Q: A histidine sits on a helix of our target, a bacterial DUF4258 domain-containing protein, among lysines and arginines. What does a nanobody need to bind there?

The target: MYMNKFIWTNHALKRLKDRKIAESFANNTLESPDERFENTDGTIKLKKKLENQTATAIIKNNDKEESVVLSFWLDPPNPGTRDFKDKQRYKEMKKSSLLRKFWLTFLNQIGL

The starting nanobody: EVQLVESGGGLVQAGGSLRLSCVASGITIDDNLVAWYRQPPGNERDWVATILDKYTRYADSVKGRFTVSRDNAKNTLYLQMNSLEPEDTATYYCWDYELEIWGQGTLVTVSS

Computed backbone of the complex, before any changes:
Amino acid sequence: MYMNKFIWTNHALKRLKDRKIAESFANNTLESPDERFENTDGTIKLKKKLENQTATAIIKNNDKEESVVLSFWLDPPNPGTRDFKDKQRYKEMKKSSLLRKFWLTFLNQIGL
Amino acid sequence: EVQLVESGGGLVQAGGSLRLSCVASGITIDDNLVAWYRQPPGNERDWVATILDKYTRYADSVKGRFTVSRDNAKNTLYLQMNSLEPEDTATYYCWDYELEIWGQGTLVTVSS
């Protein structure tokens, strides 16, 4: 039984490195996805639930029985990555806005 | 907040040109897999064009007429539409495959 070969472009490998994802880990994840969805643009979304994360890949099969990996990411992102810092910044902004609204409401009610 | 905002739509005569913009705010989309989709009146959304790094892909119906590009410094995706036809009339959306969010859309109307 033959398996499709996953092809990683230099761009996709750089994104894995930036995301602190080992290529071997990504390849193992792609071999046994939990979900498969075909997009209308001809790409395929693969998802795998891991212990503490969900891995998602976008691939495109070609006529040579090869699967070109266009994108691969983890949610939540790994610490020390841009994705992680962006998500942390978003959570802190949301929390700060709620706390600010709470304190302004409280102060108004006591006449300060 | 994370959002994608399309602009640049309008009324144009057949044979004319428009350039659409999609600005991401609250998160970085550079190096992400991103695409343009369109929804003609009364129809489903159709894929138009995709960009990843230096590589672009186009639906057959727009090849040679449309060009997708990005400006990472402005966190912006572009769609240059030339030789417009009445069949190009639609609401155009940008889509980020990794964020899995749509913009609100910008309407393009091509009159004969």

A: The histidine is His11, numbering each chain sequentially rather than by an antibody scheme. Every structure and outcome here is computed, not measured in an assay. Initially, the binder's CDR1 meets target His11, Arg15 and Arg82, while CDR2 reaches His11, Lys60 and Leu70. CDR3 touches target Arg15, Arg19, Asp41, Lys45 and Trp73. This design is the reference until a mutant beats it.

Q: How does Leu52Phe + Asp53Tyr + Arg57Ile + Glu98Arg compare with the reference in predicted affinity?

A: It falls far short. In CDR3, Glu98 forms salt bridges with target Arg15 and Arg19. Arg98 reaches target Asp83 and Asp86 instead, but puts positive charge beside Arg19, a likely penalty. In CDR2, the aromatics keep the old packing, while Ile57 loses a hydrogen bond to the target's Asp41 backbone.

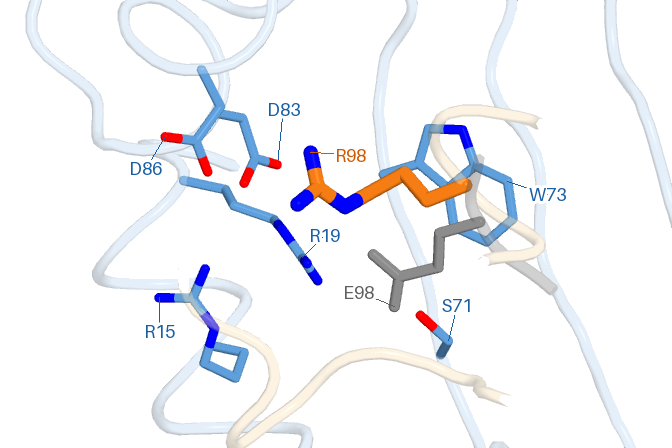
Glu98Arg near Arg15, Arg19, Asp83 and Asp86, with the old side chain gray, the new one orange and target residues blue. Only one of the repeated predictions is pictured each time, with dashes for its possible hydrogen bonds; some don't hold up in repeat predictions, and the text doesn't count them.

Q: Does Ile27Arg + Thr28Val + Leu33Arg + Tyr97Asp make a better binder?

A: No, a far worse one is predicted, with no reliable pose. In the reference, binder Leu33 rests on target Ile58 and Leu70, and binder Tyr97 hydrogen-bonds to target Asp41. Arginine on that greasy patch and aspartate facing another aspartate both look unfavorable.

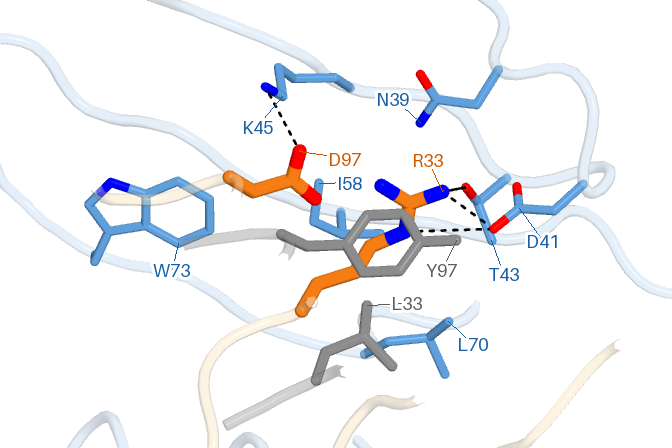
Tyr97Asp and Leu33Arg with target Asp41, Ile58 and Leu70.

Q: Does Arg57Tyr + Tyr97Lys + Glu100Pro leave affinity intact?

A: No, predicted affinity drops steeply, and the binder's placement is uncertain. Lysine might pair with target Asp41, but is a poor substitute for a ring lying against target Ile58. Proline in CDR3 cannot reproduce Glu100's salt bridge to target Lys45.

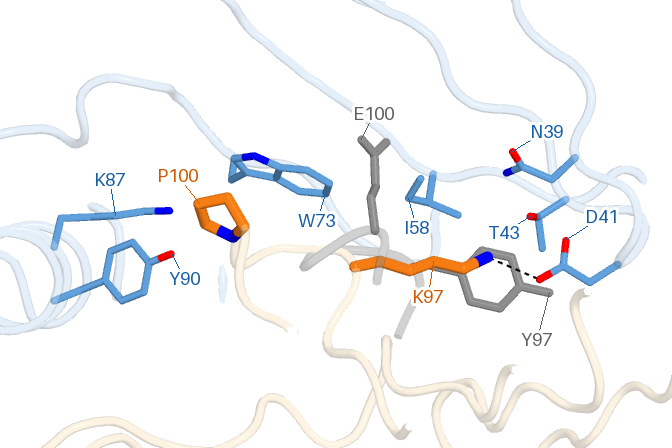
Tyr97Lys and Glu100Pro with target Asp41, Ile58 and Trp73.

Q: Does Val34Met + Asp53Glu + Arg57Leu + Glu100Ala cost us anything?

A: Yes, much of the predicted binding is lost, and no trustworthy complex emerges. The side chains that bond to target Asp41 and Lys45 are both removed. Binder Val34 has no steady target contact, so methionine there might act by disturbing the nanobody itself.

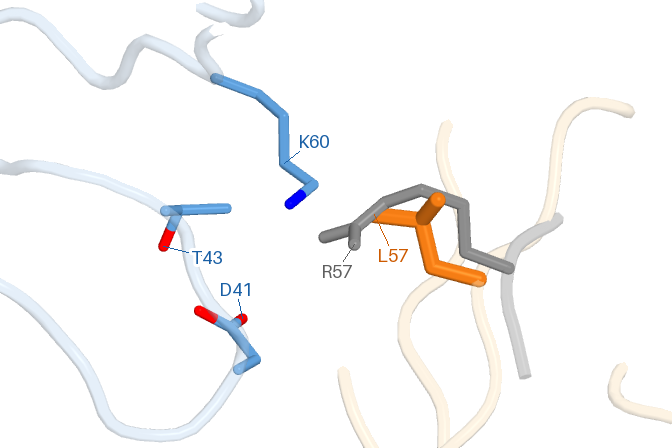
Arg57Leu with target Asp41, Thr43 and Lys60.

Q: Would Ile27Gln + Leu33Val + Asp53Gly be a gain or a loss?

A: A predicted loss. Gln27 keeps isoleucine's contact with target Asp86, but the smaller Val33 leaves target Ile58 and Leu70, and Gly53 only grazes target His11. New polar contacts elsewhere apparently don't offset the thinner packing, though no substitution is tested alone.

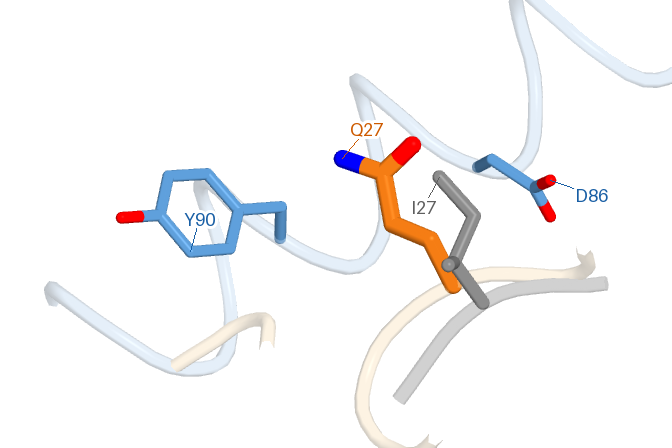
Ile27Gln with target Asp86 and Tyr90.

Q: How does Arg57Leu + Leu99Arg + Glu100Asp compare?

A: It falls short of the reference in the predictions. Arg99 adds salt bridges to target Asp83 and Asp86. However, Leu57 loses the hydrogen bond to target Asp41, and Asp100, a carbon shorter than glutamate, no longer reaches target Lys45.

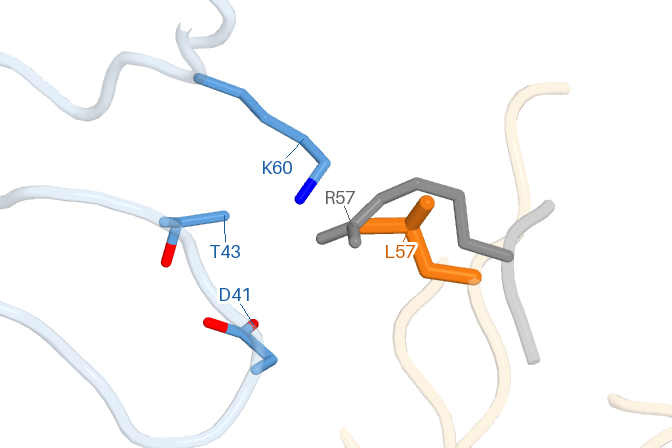
Arg57Leu beside target Asp41, Thr43 and Lys60.

Q: Does Leu33Ile + Arg57Leu + Glu100Asp improve the binder?

A: No, it is predicted to be worse. The pose shifts, with Ile33 meeting target Ile58, Ser71 and Trp73, and binder Tyr97 losing its packing on target Asp41 and Ile58. The salt bridge to target Lys45 is missing again. The substitutions shared with the previous mutant are natural suspects.

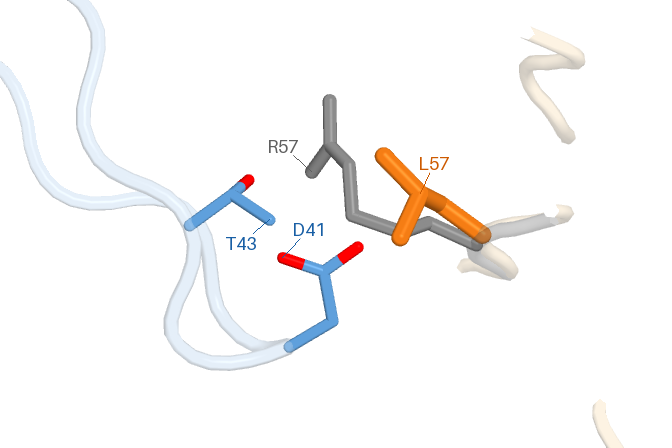
Arg57Leu near target Asp41 and Thr43, with the old binder laid onto the new pose.

Q: Does Thr28Ile + Asn32Tyr + Leu52Thr + Lys54Asp preserve affinity?

A: Predicted affinity actually increases, making this the new reference. Lys54 in CDR2 has no steady contact, whereas Asp54 packs against target Thr9 and Asn10 and hydrogen-bonds to the backbone of Asn10 and His11. Aspartate often suits the free backbone amides at a helix's start. Thr52 keeps contact with target His11, while Ile28 and Tyr32 merely brush the surface. Binder Asp31 also gains a salt bridge to target Arg15, so credit cannot go to one substitution.

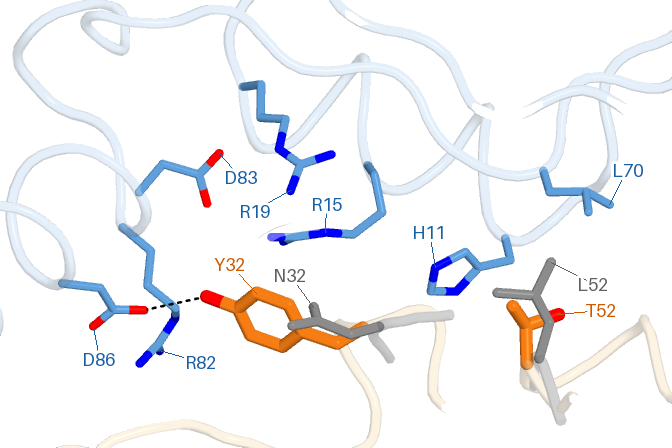
Asn32Tyr and Leu52Thr with target His11, Arg15 and Leu70.

Q: Is there a cost to Ile28Trp + Tyr32Gln + Asp53Gln + Glu98Trp?

A: Yes, a large predicted loss, without a dependable pose. The reference's Glu98 pairs with target Arg19 and hydrogen-bonds to Ser71. Tryptophan there removes the charge and may be too bulky beside target Trp73.

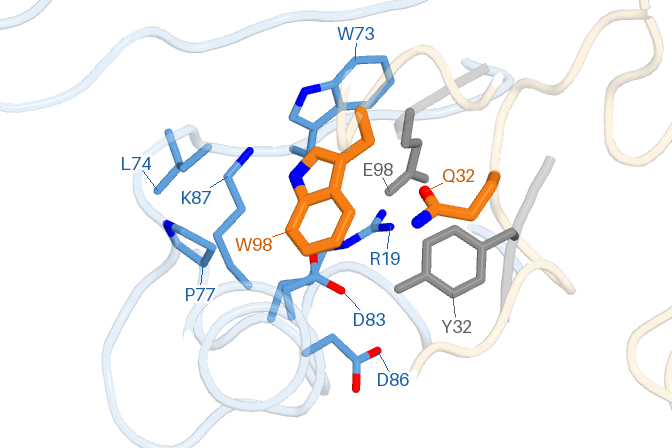
Glu98Trp and Tyr32Gln with target Arg19, Trp73 and Asp83.

Q: Is Asp53Tyr + Asp54Lys + Arg57Ile + Glu98Arg a gain or a loss?

A: A loss, as modelled. The pose moves, and Tyr53 finds contacts with target Thr9, His11 and Leu70. But Lys54 abandons the backbone hydrogen bonds for target Val68, and Arg98 again faces target Arg19. Replacing acids with bases probably suits this positive surface poorly.

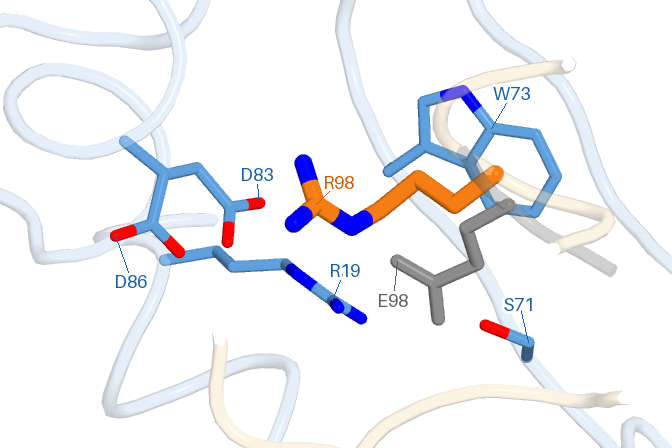
Glu98Arg with target Arg19, Trp73 and Asp83.

Q: Where does Asp31Asn + Tyr97Trp + Ile101Phe stand against the reference?

A: Far below it in predicted affinity, with no convincing placement. Asn31 lacks the charge that pairs Asp31 with target Arg15 and Arg82. Trp97 remains aromatic but lacks tyrosine's hydroxyl, the likely partner for target Asp41. Binder Ile101 has no steady contact to lose.

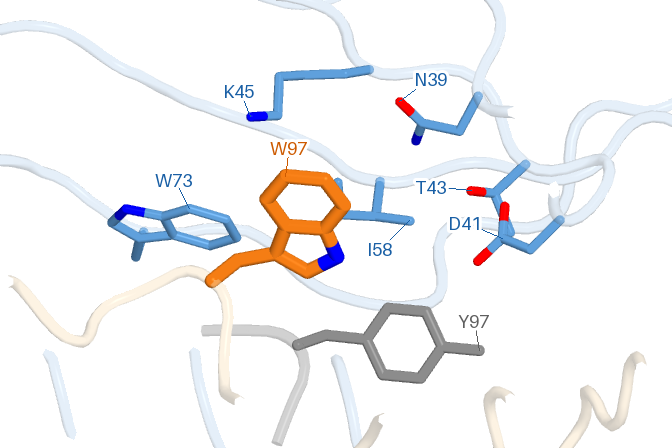
Tyr97Trp with target Asp41, Thr43 and Ile58.

Q: Does Ile29Leu + Asp30Ser + Asp54Ser make a better binder?

A: No, it is predicted to be about the same, so the reference stays. Binder positions 29 and 30 make little contact either way. Ser54 only skims target Thr9, Asn10 and His11, while binder Asp31 gains a backbone hydrogen bond to His11. Asp54's bonds therefore seem dispensable here.

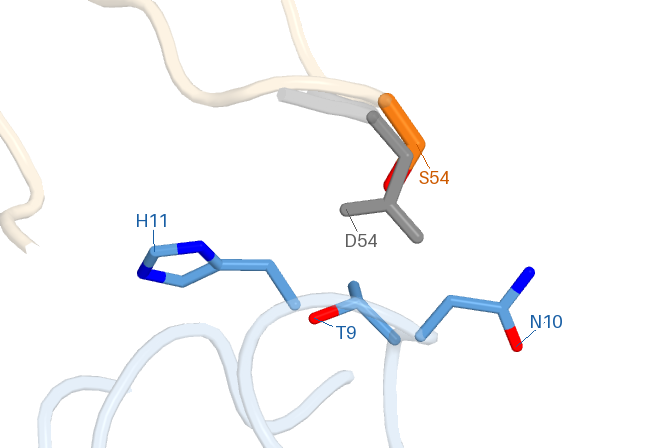
Asp54Ser with target Thr9, Asn10 and His11.

Q: Does affinity survive Asp30Ser + Tyr55Trp + Arg57Asp?

A: It rises in the predictions, and this mutant becomes the reference. In CDR2, Tyr55 touches only target Leu70, whereas the larger Trp55 also covers Thr9 and Lys60. Arg57 has no steady contact in the outgoing reference, but Asp57 forms a salt bridge with target Lys60, which none of the uncharged replacements could offer. Ser30 still only grazes the target, so the CDR2 pair is the likelier explanation.

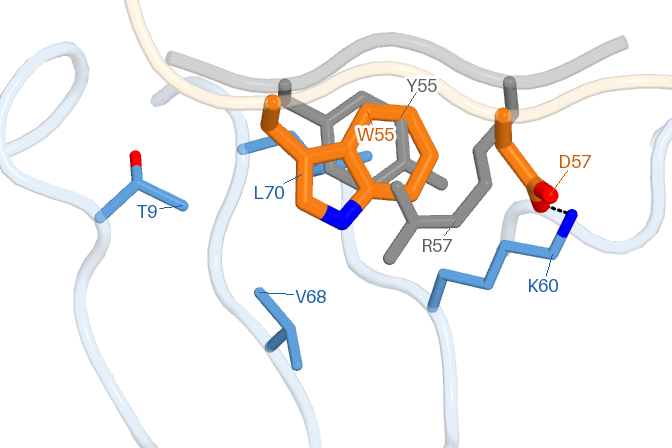
Tyr55Trp and Arg57Asp with target Thr9, Lys60 and Leu70.

Q: Do we give anything up with Asp31Ser + Tyr32Lys + Tyr97Lys + Glu100Ile?

A: Yes, predicted binding falls sharply, and the pose is unresolved. This removes the acids paired with target Lys14, Arg15 and Lys45, along with the tyrosine on target Asp41. Lys32 could also bring positive charge near target Arg15.

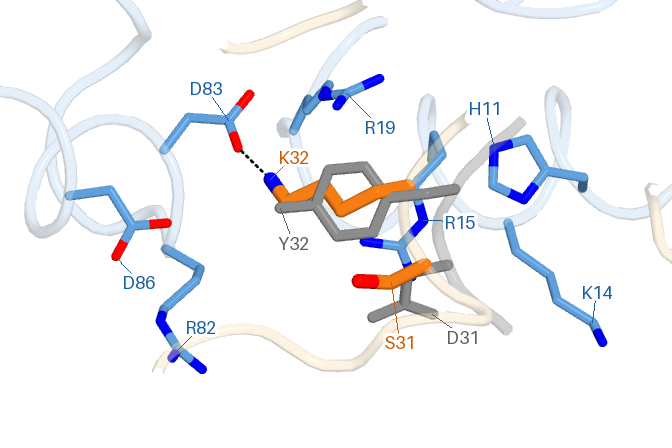
Asp31Ser and Tyr32Lys with target Lys14, Arg15 and Arg82.

Q: Would Leu33Val + Asp53Ser + Thr56Ile be a gain or a loss?

A: A predicted gain, and it is carried forward as the reference. Val33 keeps target Leu70 but releases Ile58, which binder Tyr97 now contacts, along with target Thr43 and, through a backbone hydrogen bond, Lys45. Ser53 hydrogen-bonds to target His11, where aspartate only packs. Position 56 makes no steady contact either way. Valine may let Tyr97 settle closer, but it also appears in an earlier losing mutant, so any benefit seems to depend on its neighbors.

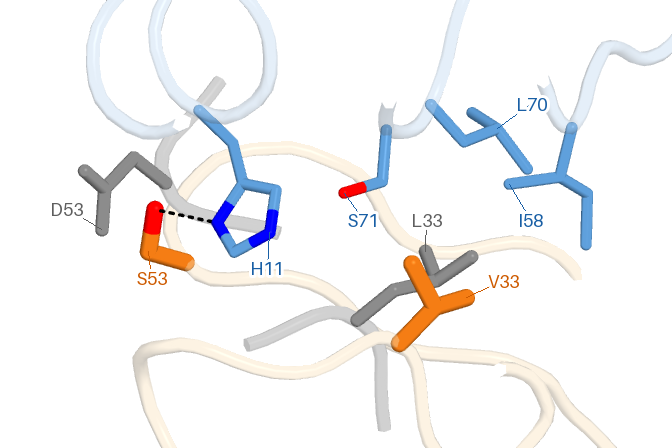
Leu33Val and Asp53Ser with target His11, Ile58 and Leu70.

Q: How does Ile28Thr + Val33Leu + Ser53Asp + Trp55Tyr compare?

A: These returns to starting residues are predicted to underperform the reference. Thr28 hydrogen-bonds to target Arg82, Asp53 pairs with target Lys14, and Leu33 touches more of the target's strands. Yet Tyr55 gives up target Thr9 and Lys60, and binder Tyr97 loses target Thr43 and Lys45. The aromatic contacts may matter more than those gained.

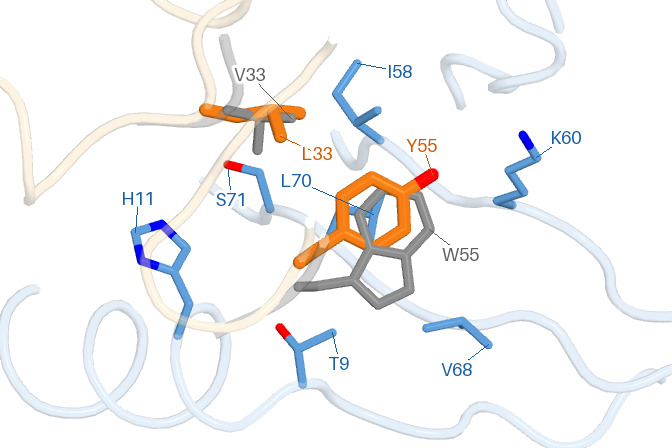
Val33Leu and Trp55Tyr with target Thr9, Ile58, Lys60 and Leu70.

Q: Does Val33Glu + Ser53Gly + Asp54Gly + Glu98Asp make a better binder?

A: No, a much worse one by prediction, with no credible pose. Glu33 would put charge against target Leu70, and Asp98 may be too short for target Arg19. The glycines remove side chains that engage target Asn10 and His11, and may loosen CDR2.

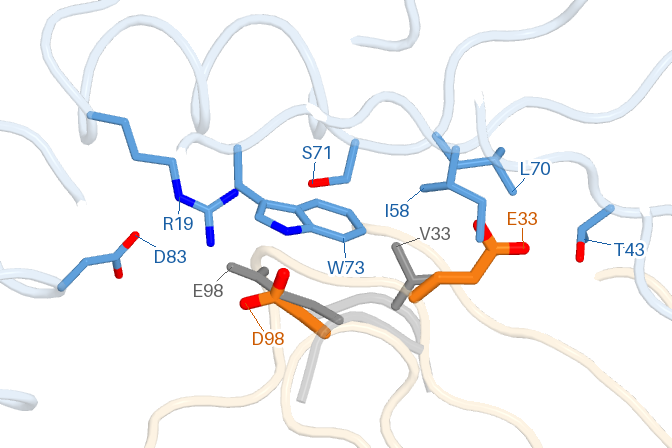
Val33Glu and Glu98Asp near target Arg19, Leu70 and Trp73, with the mutant laid onto the earlier design's pose.

Q: Which design comes out best overall?

A: The one carrying Thr28Ile + Asp30Ser + Asn32Tyr + Leu33Val + Leu52Thr + Asp53Ser + Lys54Asp + Tyr55Trp + Thr56Ile + Arg57Asp. It is predicted to bind far better than the start, with a confidently modelled interface that includes framework Tyr37 and Trp47 against target Asp41.

Its sequence: EVQLVESGGGLVQAGGSLRLSCVASGIIISDYVVAWYRQPPGNERDWVATITSDWIDYADSVKGRFTVSRDNAKNTLYLQMNSLEPEDTATYYCWDYELEIWGQGTLVTVSS

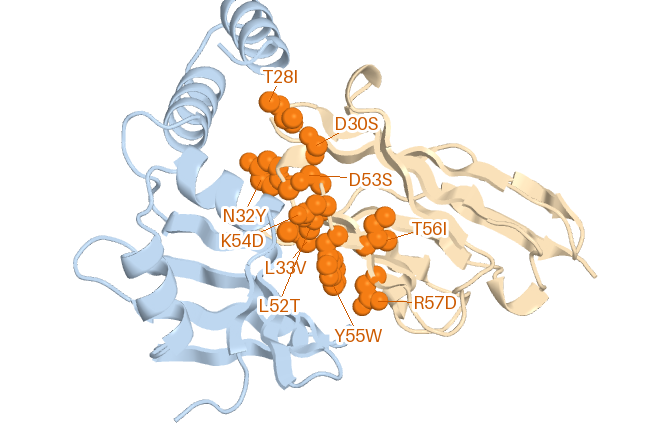
The whole final complex, with the target pale blue, the binder pale orange and side chains that differ from the start as orange spheres.

Q: What does this target want from a binder?

A: The predictions favor acids facing its basic residues: binder Asp31 for target Lys14 and Arg15, Asp57 for Lys60, Glu98 for Arg19, and Glu100 for Lys45. They also favor binder Tyr97 against target Asp41 and Ile58, and Trp55 across target Thr9, Lys60 and Leu70. Around target His11, the preferred CDR2 has small polar residues: Thr52, Ser53 and Asp54, with serine tolerated at 54. Binder position 33 appears to need a modest hydrophobic side chain for target Leu70.

They argue against charge at binder position 33, glycine at 53, and shortening, neutralizing or reversing the CDR3 glutamates. Every mutant replacing binder Asp31, Tyr97, Glu98 or Glu100 is predicted to bind worse. Because substitutions always come in groups, these preferences remain inferences from the overall pattern.